# Design review: a nanobody against a DUF1905 domain-containing protein

The target is a bacterial DUF1905 domain-containing protein.

Target sequence: MSYRFSAKIWQYKTAGGWYFVSVPERLSKEIRKCNKDLEQGWGRLKARVKTGSSEWDTAIWYDSKMVSYILPLNAPIRRKENLITGMRIVVEVRV

Starting nanobody (VHH), numbered sequentially along the chain: QVQLQESGGGLVQPGGSLRLSCAASGTIDGLANAGWYRQAPGKERELVASIRYNGDTKYAESVEGRFTISRDNVKNTLYLQMNSLKPEDTAMYYCRDLVTGSWGQGTQVTVSS

The predicted pose of the binder on its target:
């Protein structure tokens, strides 16, 4: 199942922190409802992600406080797509 | 790709302690979500402990209170402190990057009376 959304890049803690986008709450509830039996520890789902000219395999995690899946953006992708904190990007996630 | 190298395994008496390390390379971001797994002879690989980007941890029931997972984000190293070891803890221990799904090669822990 493929989901397309726009989200703002955020960083968890400064200085060596990790970079993410959050899947919108409404889509996150739908993804979880349909895929909860496939979740590994911590609400982990395997995912194929596309943004800009990049497509890669990764995982998303459910965060119960945010009521959302979070999606990591690794350094090679951020460099290639010139992604920085606060930027809004369009993301496609296949679960 | 992330490459993982475990160390710190060995032979120890029941009640003893070991500290496992997992050095990550091939990534600037380090180990945002990671875990330790183990596999005893003739058994399936099982999750022992995991740690998320925000520091939250989870443990298998059989090791809770005895094992502690931690991470050094500067060194890109994952740790497992194993206290009060039992013969049942004997296994090959593996580090896993849960973001990429990559595995280390493992380090043997043997607890013998």
């Amino acid at each position: 199942m493929s989901y397309r959304f726009s989200a703002k890049i955020w960083q968890y803690k400064t200085a060596g922190g990790w970079y993410f986008v959050s899947v919108p709450e409404r889509l996150s509830k739908e993804i979880r409802k349909c895929n909860k039996d496939l979740e590994q520890g911590w609400g982990r789902l395997k995912a194929r992600v596309k943004t800009g000219s990049s497509e890669w395999d990764t995982a998303i995690w459910y965060d119960s406080k945010m009521v959302s899946y979070i999606l990591p953006l690794n350094a090679p992708i951020r460099r290639k797509e010139n992604l920085i904190t606060g930027m809004r990007i369009v993301v496609e996630v296949r679960v | 790709q992330v490459q993982l190298q475990e160390s710190g395994g060995g032979l120890v008496q029941p009640g003893g302690s070991l500290r496992l390390s997992c050095a990550a390379s091939g990534t600037i971001d380090g180990l945002a979500n990671a875990g330790w797994y183990r596999q005893a002879p003739g058994k399936e690989r099982e999750l022992v402990a995991s740690i998320r980007y925000n520091g939250d941890t989870k443990y298998a029931e059989s090791v809770e209170g005895r094992f502690t997972i931690s991470r050094d984000n500067v060194k890109n190293t994952l740790y497992l402190q194993m206290n009060s070891l039992k013969p049942e803890d004997t296994a090959m221990y593996y580090c896993r990057d849960l973001v990429t799904g990559s595995w280390g090669q493992g380090t043997q822990v043997t607890v013998s009376s």

All complexes described here are computer models, and every binding outcome is a prediction drawn from them.

## CDR1 and CDR2 at the target's aromatic residues

The Y53R variant shows far poorer predicted binding. In the parent sequence, Y53 of CDR2 lies against target Y12, W18, F20 and I70 and hydrogen-bonds to target D63. With arginine, the complex cannot be modeled reliably, suggesting that a flexible, charged chain suits this largely aromatic patch badly.

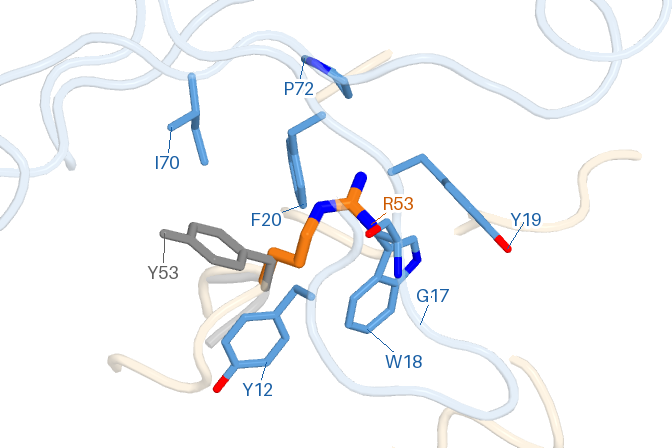
Y53R laid onto the parent's pose near target Y12, W18, F20 and I70, with the old side chain gray, the new one orange and target residues blue. These views use one predicted model apiece and draw its polar contacts as dashes; only those that persist from model to model count as bonds in the text.

Given L31F, the model expects improved binding. Both leucine and phenylalanine at this CDR1 position only graze target W18, so the contacts do not explain the gain. L31F joins the parent sequence.

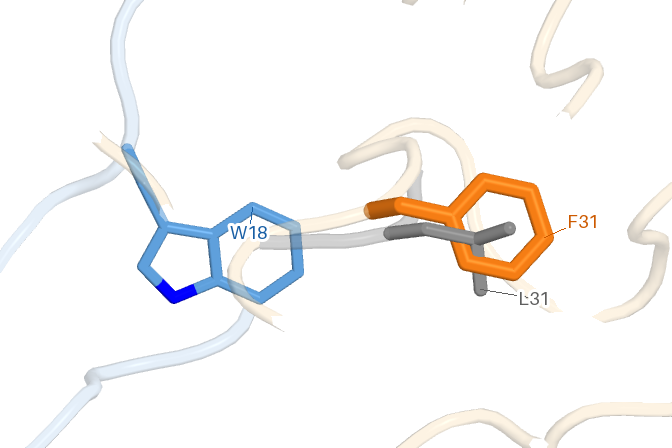
L31F beside target W18.

Carrying D56Y, the binder is predicted to bind less well than the parent sequence. Either side chain at this CDR2 position rests against target W42, and binder R52 gains a hydrogen bond to the backbone of target Y62. Nothing here clearly accounts for the decline, and D56 stays.

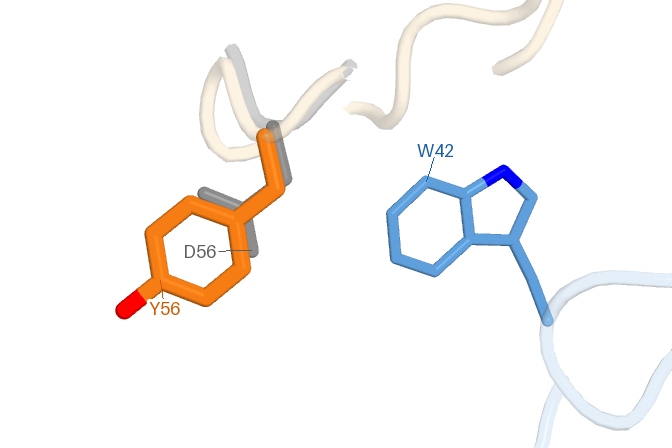
D56Y beside target W42.

The N33F+K58R changes boost predicted affinity. In CDR1, N33 touches only target W61, whereas F33 also reaches F20. In CDR2, R58 meets target W42 as lysine does. Binder Y53, R71 and N73 gain contact with target W18, while I28 loses target A75 and D29 loses W18. A ring between two target aromatics plausibly helps, but neither change is tested alone. Both are carried forward.

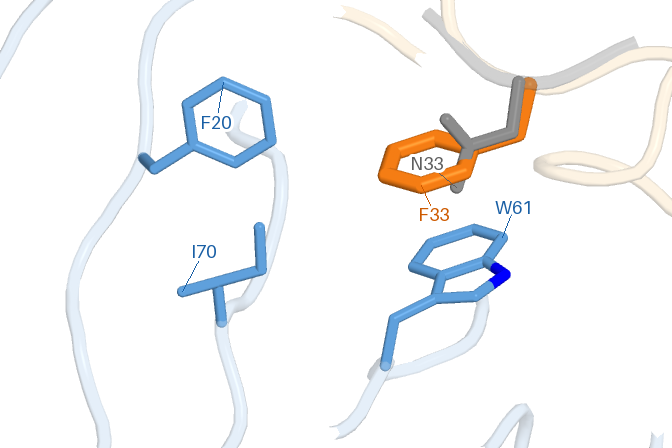
N33F with target F20, W61 and I70.

The binder with A32L roughly matches the parent sequence in predicted binding. Leucine, like alanine, contacts target W18 from CDR1. Nearby contacts are traded: binder I28 regains target A75 as D29 loses it, F33 loses F20, and L98 shifts from R44 to W61. The extra bulk seems tolerated without benefit, so A32 remains.

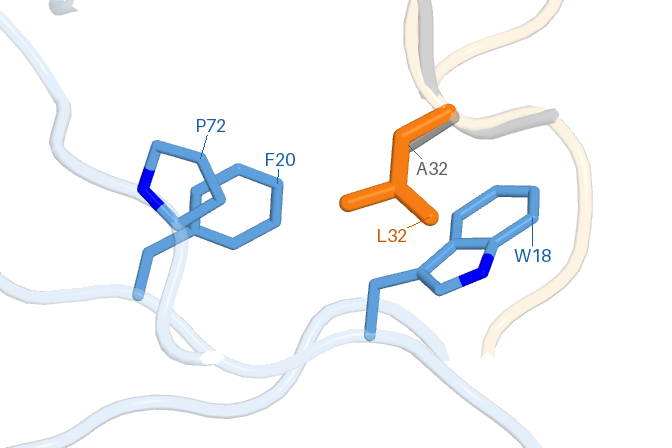
A32L with target W18, F20 and P72.

The F33S+R58K variant shows much poorer predicted binding. S33 keeps target W61 but not F20, and K58 still meets W42. Binder Y53 loses target W18, although R52 gains a hydrogen bond to the Y62 backbone. A small polar residue probably leaves the space between the target's rings underfilled, but the return to lysine may contribute.

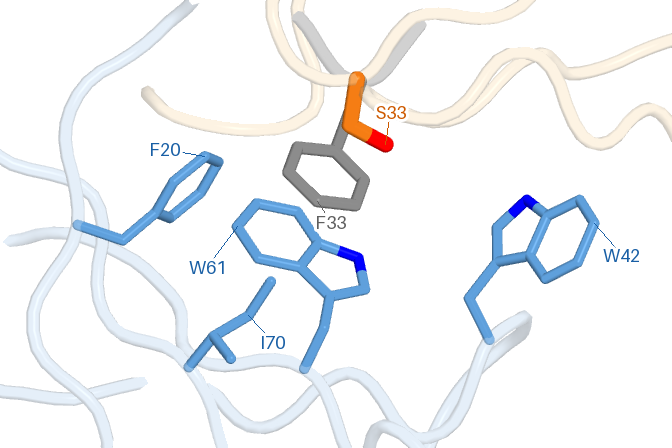
F33S with target F20, W42, W61 and I70.

Given Y53D, the model expects diminished binding. The parent's tyrosine here spans target W10, Y12, W18, F20 and I70, of which aspartate retains only F20. Binder F33 picks up target W42, while D29 loses N74 and L98 loses R44. A short carboxylate apparently cannot replace a broad ring on this surface.

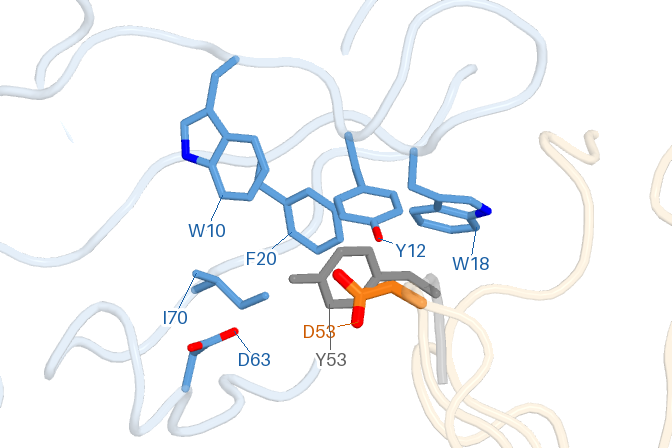
Y53D with target W10, Y12, W18, F20, D63 and I70.

## CDR3 near target R44 and K46

Carrying G101D, the binder improves on the parent sequence in predicted binding. Glycine at this CDR3 position scarcely reaches target R44, whereas aspartate forms salt bridges with R44 and K46. Pairing an acid with these basic strand residues is the likely source of the gain. G101D is carried forward.

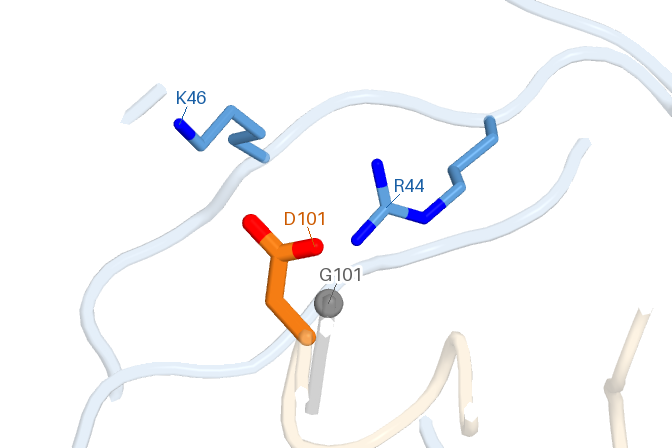
G101D with target R44 and K46.

## The loops around target W42, R44 and W61

The R52L change severely compromises predicted affinity. R52 of CDR2 lies against target W42, and with leucine the model finds no dependable arrangement of the complex. Arginine's flat, positive tip can interact favorably with a tryptophan ring, which may be what leucine fails to supply.

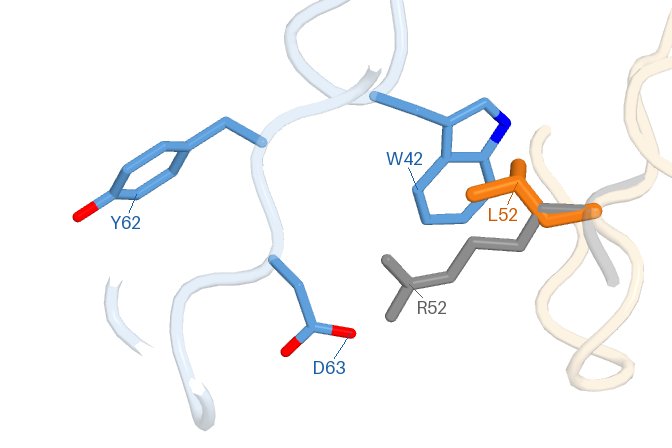
R52L laid onto the parent's pose, with target W42, Y62 and D63.

The binder with V99M is predicted to underperform the parent sequence. V99 of CDR3 contacts target W61 and P72 and makes a backbone hydrogen bond to T58. Methionine keeps only P72, and a new salt bridge from binder R52 to target D63 does not make up the difference. Compact, branched valine may hold the loop in a better position.

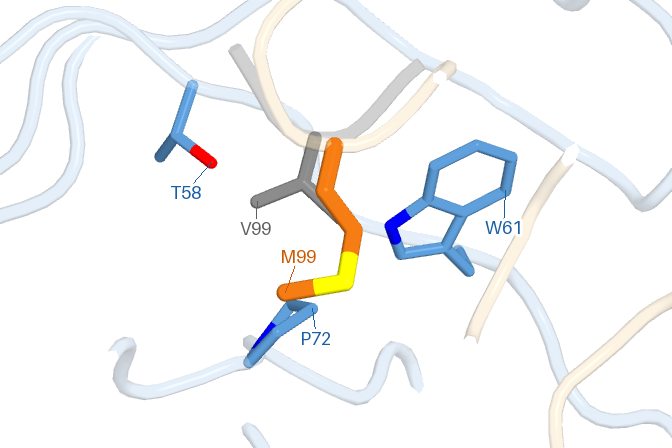
V99M with target T58, W61 and P72.

The I28L+R96F variant shows poorer predicted binding. I28 of CDR1 touches target A75, and R96 of CDR3 sits near the similarly charged target R44. Neither replacement makes a lasting target contact, though binder R52 again pairs with target D63. Any relief from removing the charge repulsion is apparently outweighed, but the cost cannot be assigned to either change.

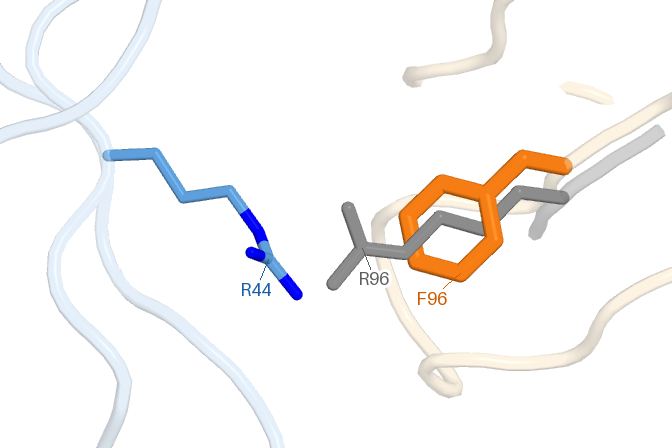
R96F beside target R44.

Given F33L, the model expects diminished binding. Leucine keeps target W61 and adds W42 and R44, but gives up F20. Binder Y53 gains target W61, and the backbone hydrogen bond from V99 moves from target T58 to A59. This isolated change suggests that position 33 benefits from an aromatic ring, beyond hydrophobicity alone.

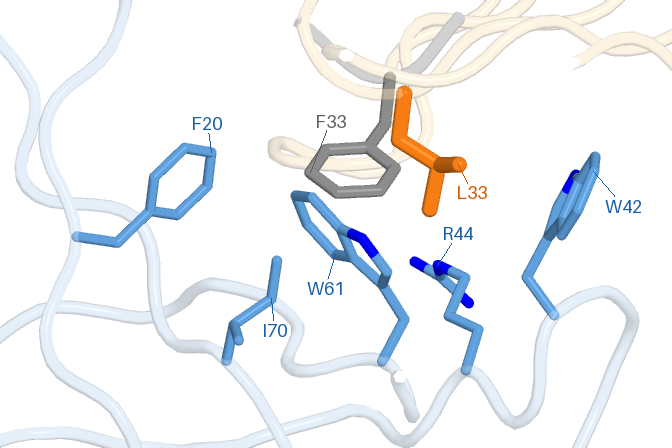
F33L with target F20, W42, R44, W61 and I70.

Carrying F33Y+L98M, the binder is essentially unchanged in predicted binding. Y33 keeps target W61 and exchanges F20 for W42. In CDR3, M98 preserves the backbone hydrogen bond to target R44 but now lies against W61, which binder V99 loses. Keeping a ring at 33 may matter more than reaching F20, although the changes could offset each other. The parent sequence stands.

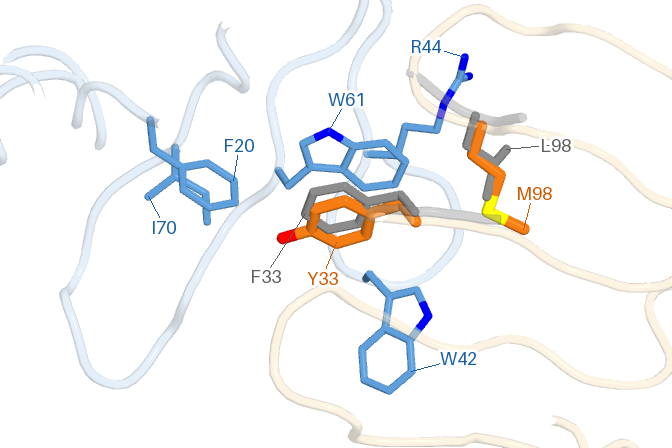
F33Y+L98M with target F20, W42, R44, W61 and I70.

## CDR1 and CDR2 from target Y12 to W42

The I28L+Y53M changes compromise predicted affinity. L28 again loses target A75. M53 covers target Y12, W18, F20 and I70 as tyrosine does, but lacks the hydrogen bond to D63. Binder D29 also loses target N74, and N54 loses Y12. Tyrosine's ring and hydroxyl may both be missed, but I28L could equally be responsible.

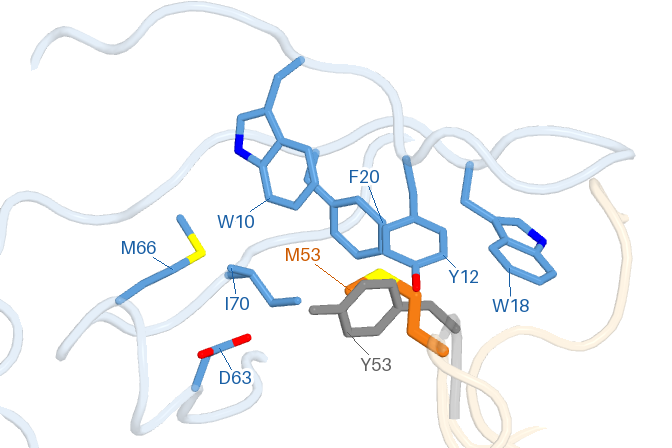
Y53M with target W10, Y12, W18, F20, D63, M66 and I70.

The binder with R58D is predicted to fall far below the parent sequence. R58 rests against target W42, and aspartate leaves the binding geometry uncertain. Lysine and arginine both maintain this contact, so the tryptophan seems to favor a long, positive side chain here over a short, negative one.

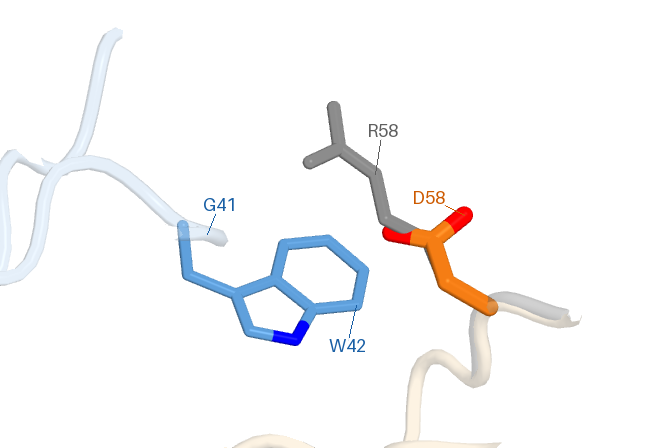
R58D laid onto the parent's pose, with target G41 and W42.

The R52W variant shows far poorer predicted binding. Tryptophan replaces the arginine that lies against target W42, and no trustworthy complex emerges. Since leucine fares similarly, the likely problem is the loss of arginine's charge and polar reach, which hydrophobic bulk does not replace.

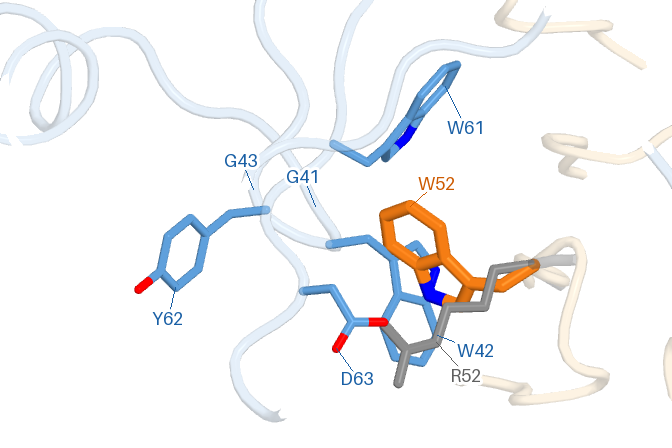
R52W laid onto the parent's pose, with target W42, W61, Y62 and D63.

Given F33N+R52F, the model expects greatly diminished binding. N33 keeps target W61 but loses F20, while F52 contacts both W42 and W61. Binder Y53, R71 and N73 all lose target W18, which V99 gains. The result agrees with a preference for a ring at 33 and arginine at 52, without separating their effects.

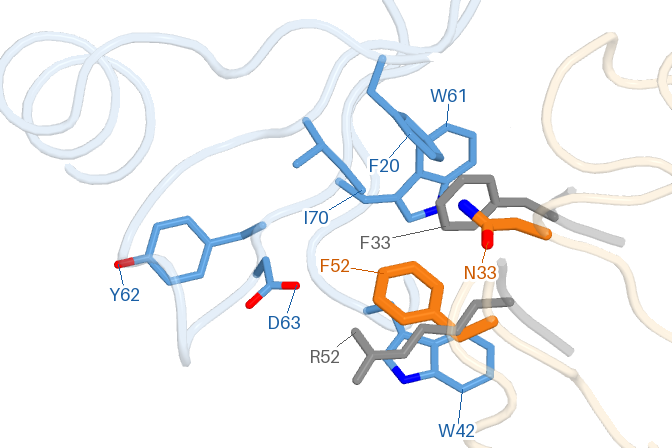
F33N+R52F with target F20, W42, W61, Y62, D63 and I70.

## The interface as a whole

The best design carries L31F+N33F+K58R+G101D. Its interface is modeled with confidence, and its predicted binding is far better than that of the starting nanobody.

Final sequence: QVQLQESGGGLVQPGGSLRLSCAASGTIDGFAFAGWYRQAPGKERELVASIRYNGDTRYAESVEGRFTISRDNVKNTLYLQMNSLKPEDTAMYYCRDLVTDSWGQGTQVTVSS

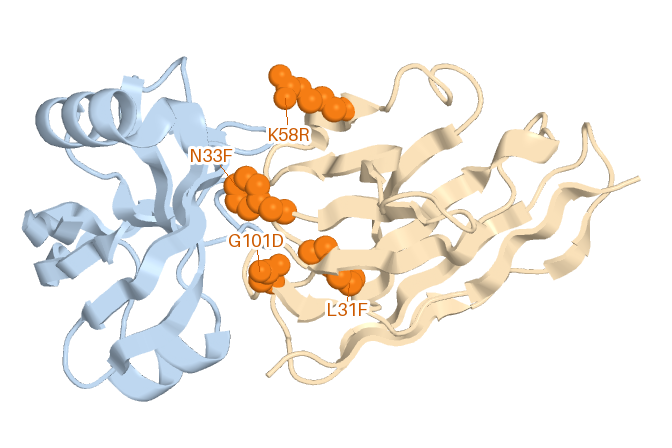
The final complex, with the target pale blue, the binder pale orange and side chains that differ from the start as orange spheres.

The predictions favor binder rings against the target's aromatic residues: tyrosine at 53, covering Y12, W18, F20 and I70 and bonding to D63, and phenylalanine or possibly tyrosine at 33, against W61. Target W42 is best met by arginine at binder 52 and a long, basic residue at 58. Target R44 and K46 reward an acid at binder 101, and valine at 99 suits target W61 and P72.

Binder F31 is also favored, for reasons the contacts leave unclear. Binder D29, with its salt bridge to target R78, and the backbone bond from binder 98 to target R44 persist in the final model, but their importance is untested.

The predictions argue against charged residues at binder 53, hydrophobic replacements at 52, an acid at 58, and leucine or small polar residues at 33. They also disfavor D56Y, V99M and both combinations containing I28L. Extra contacts alone are a poor guide, since F33L reaches more of the target yet is predicted to bind less well.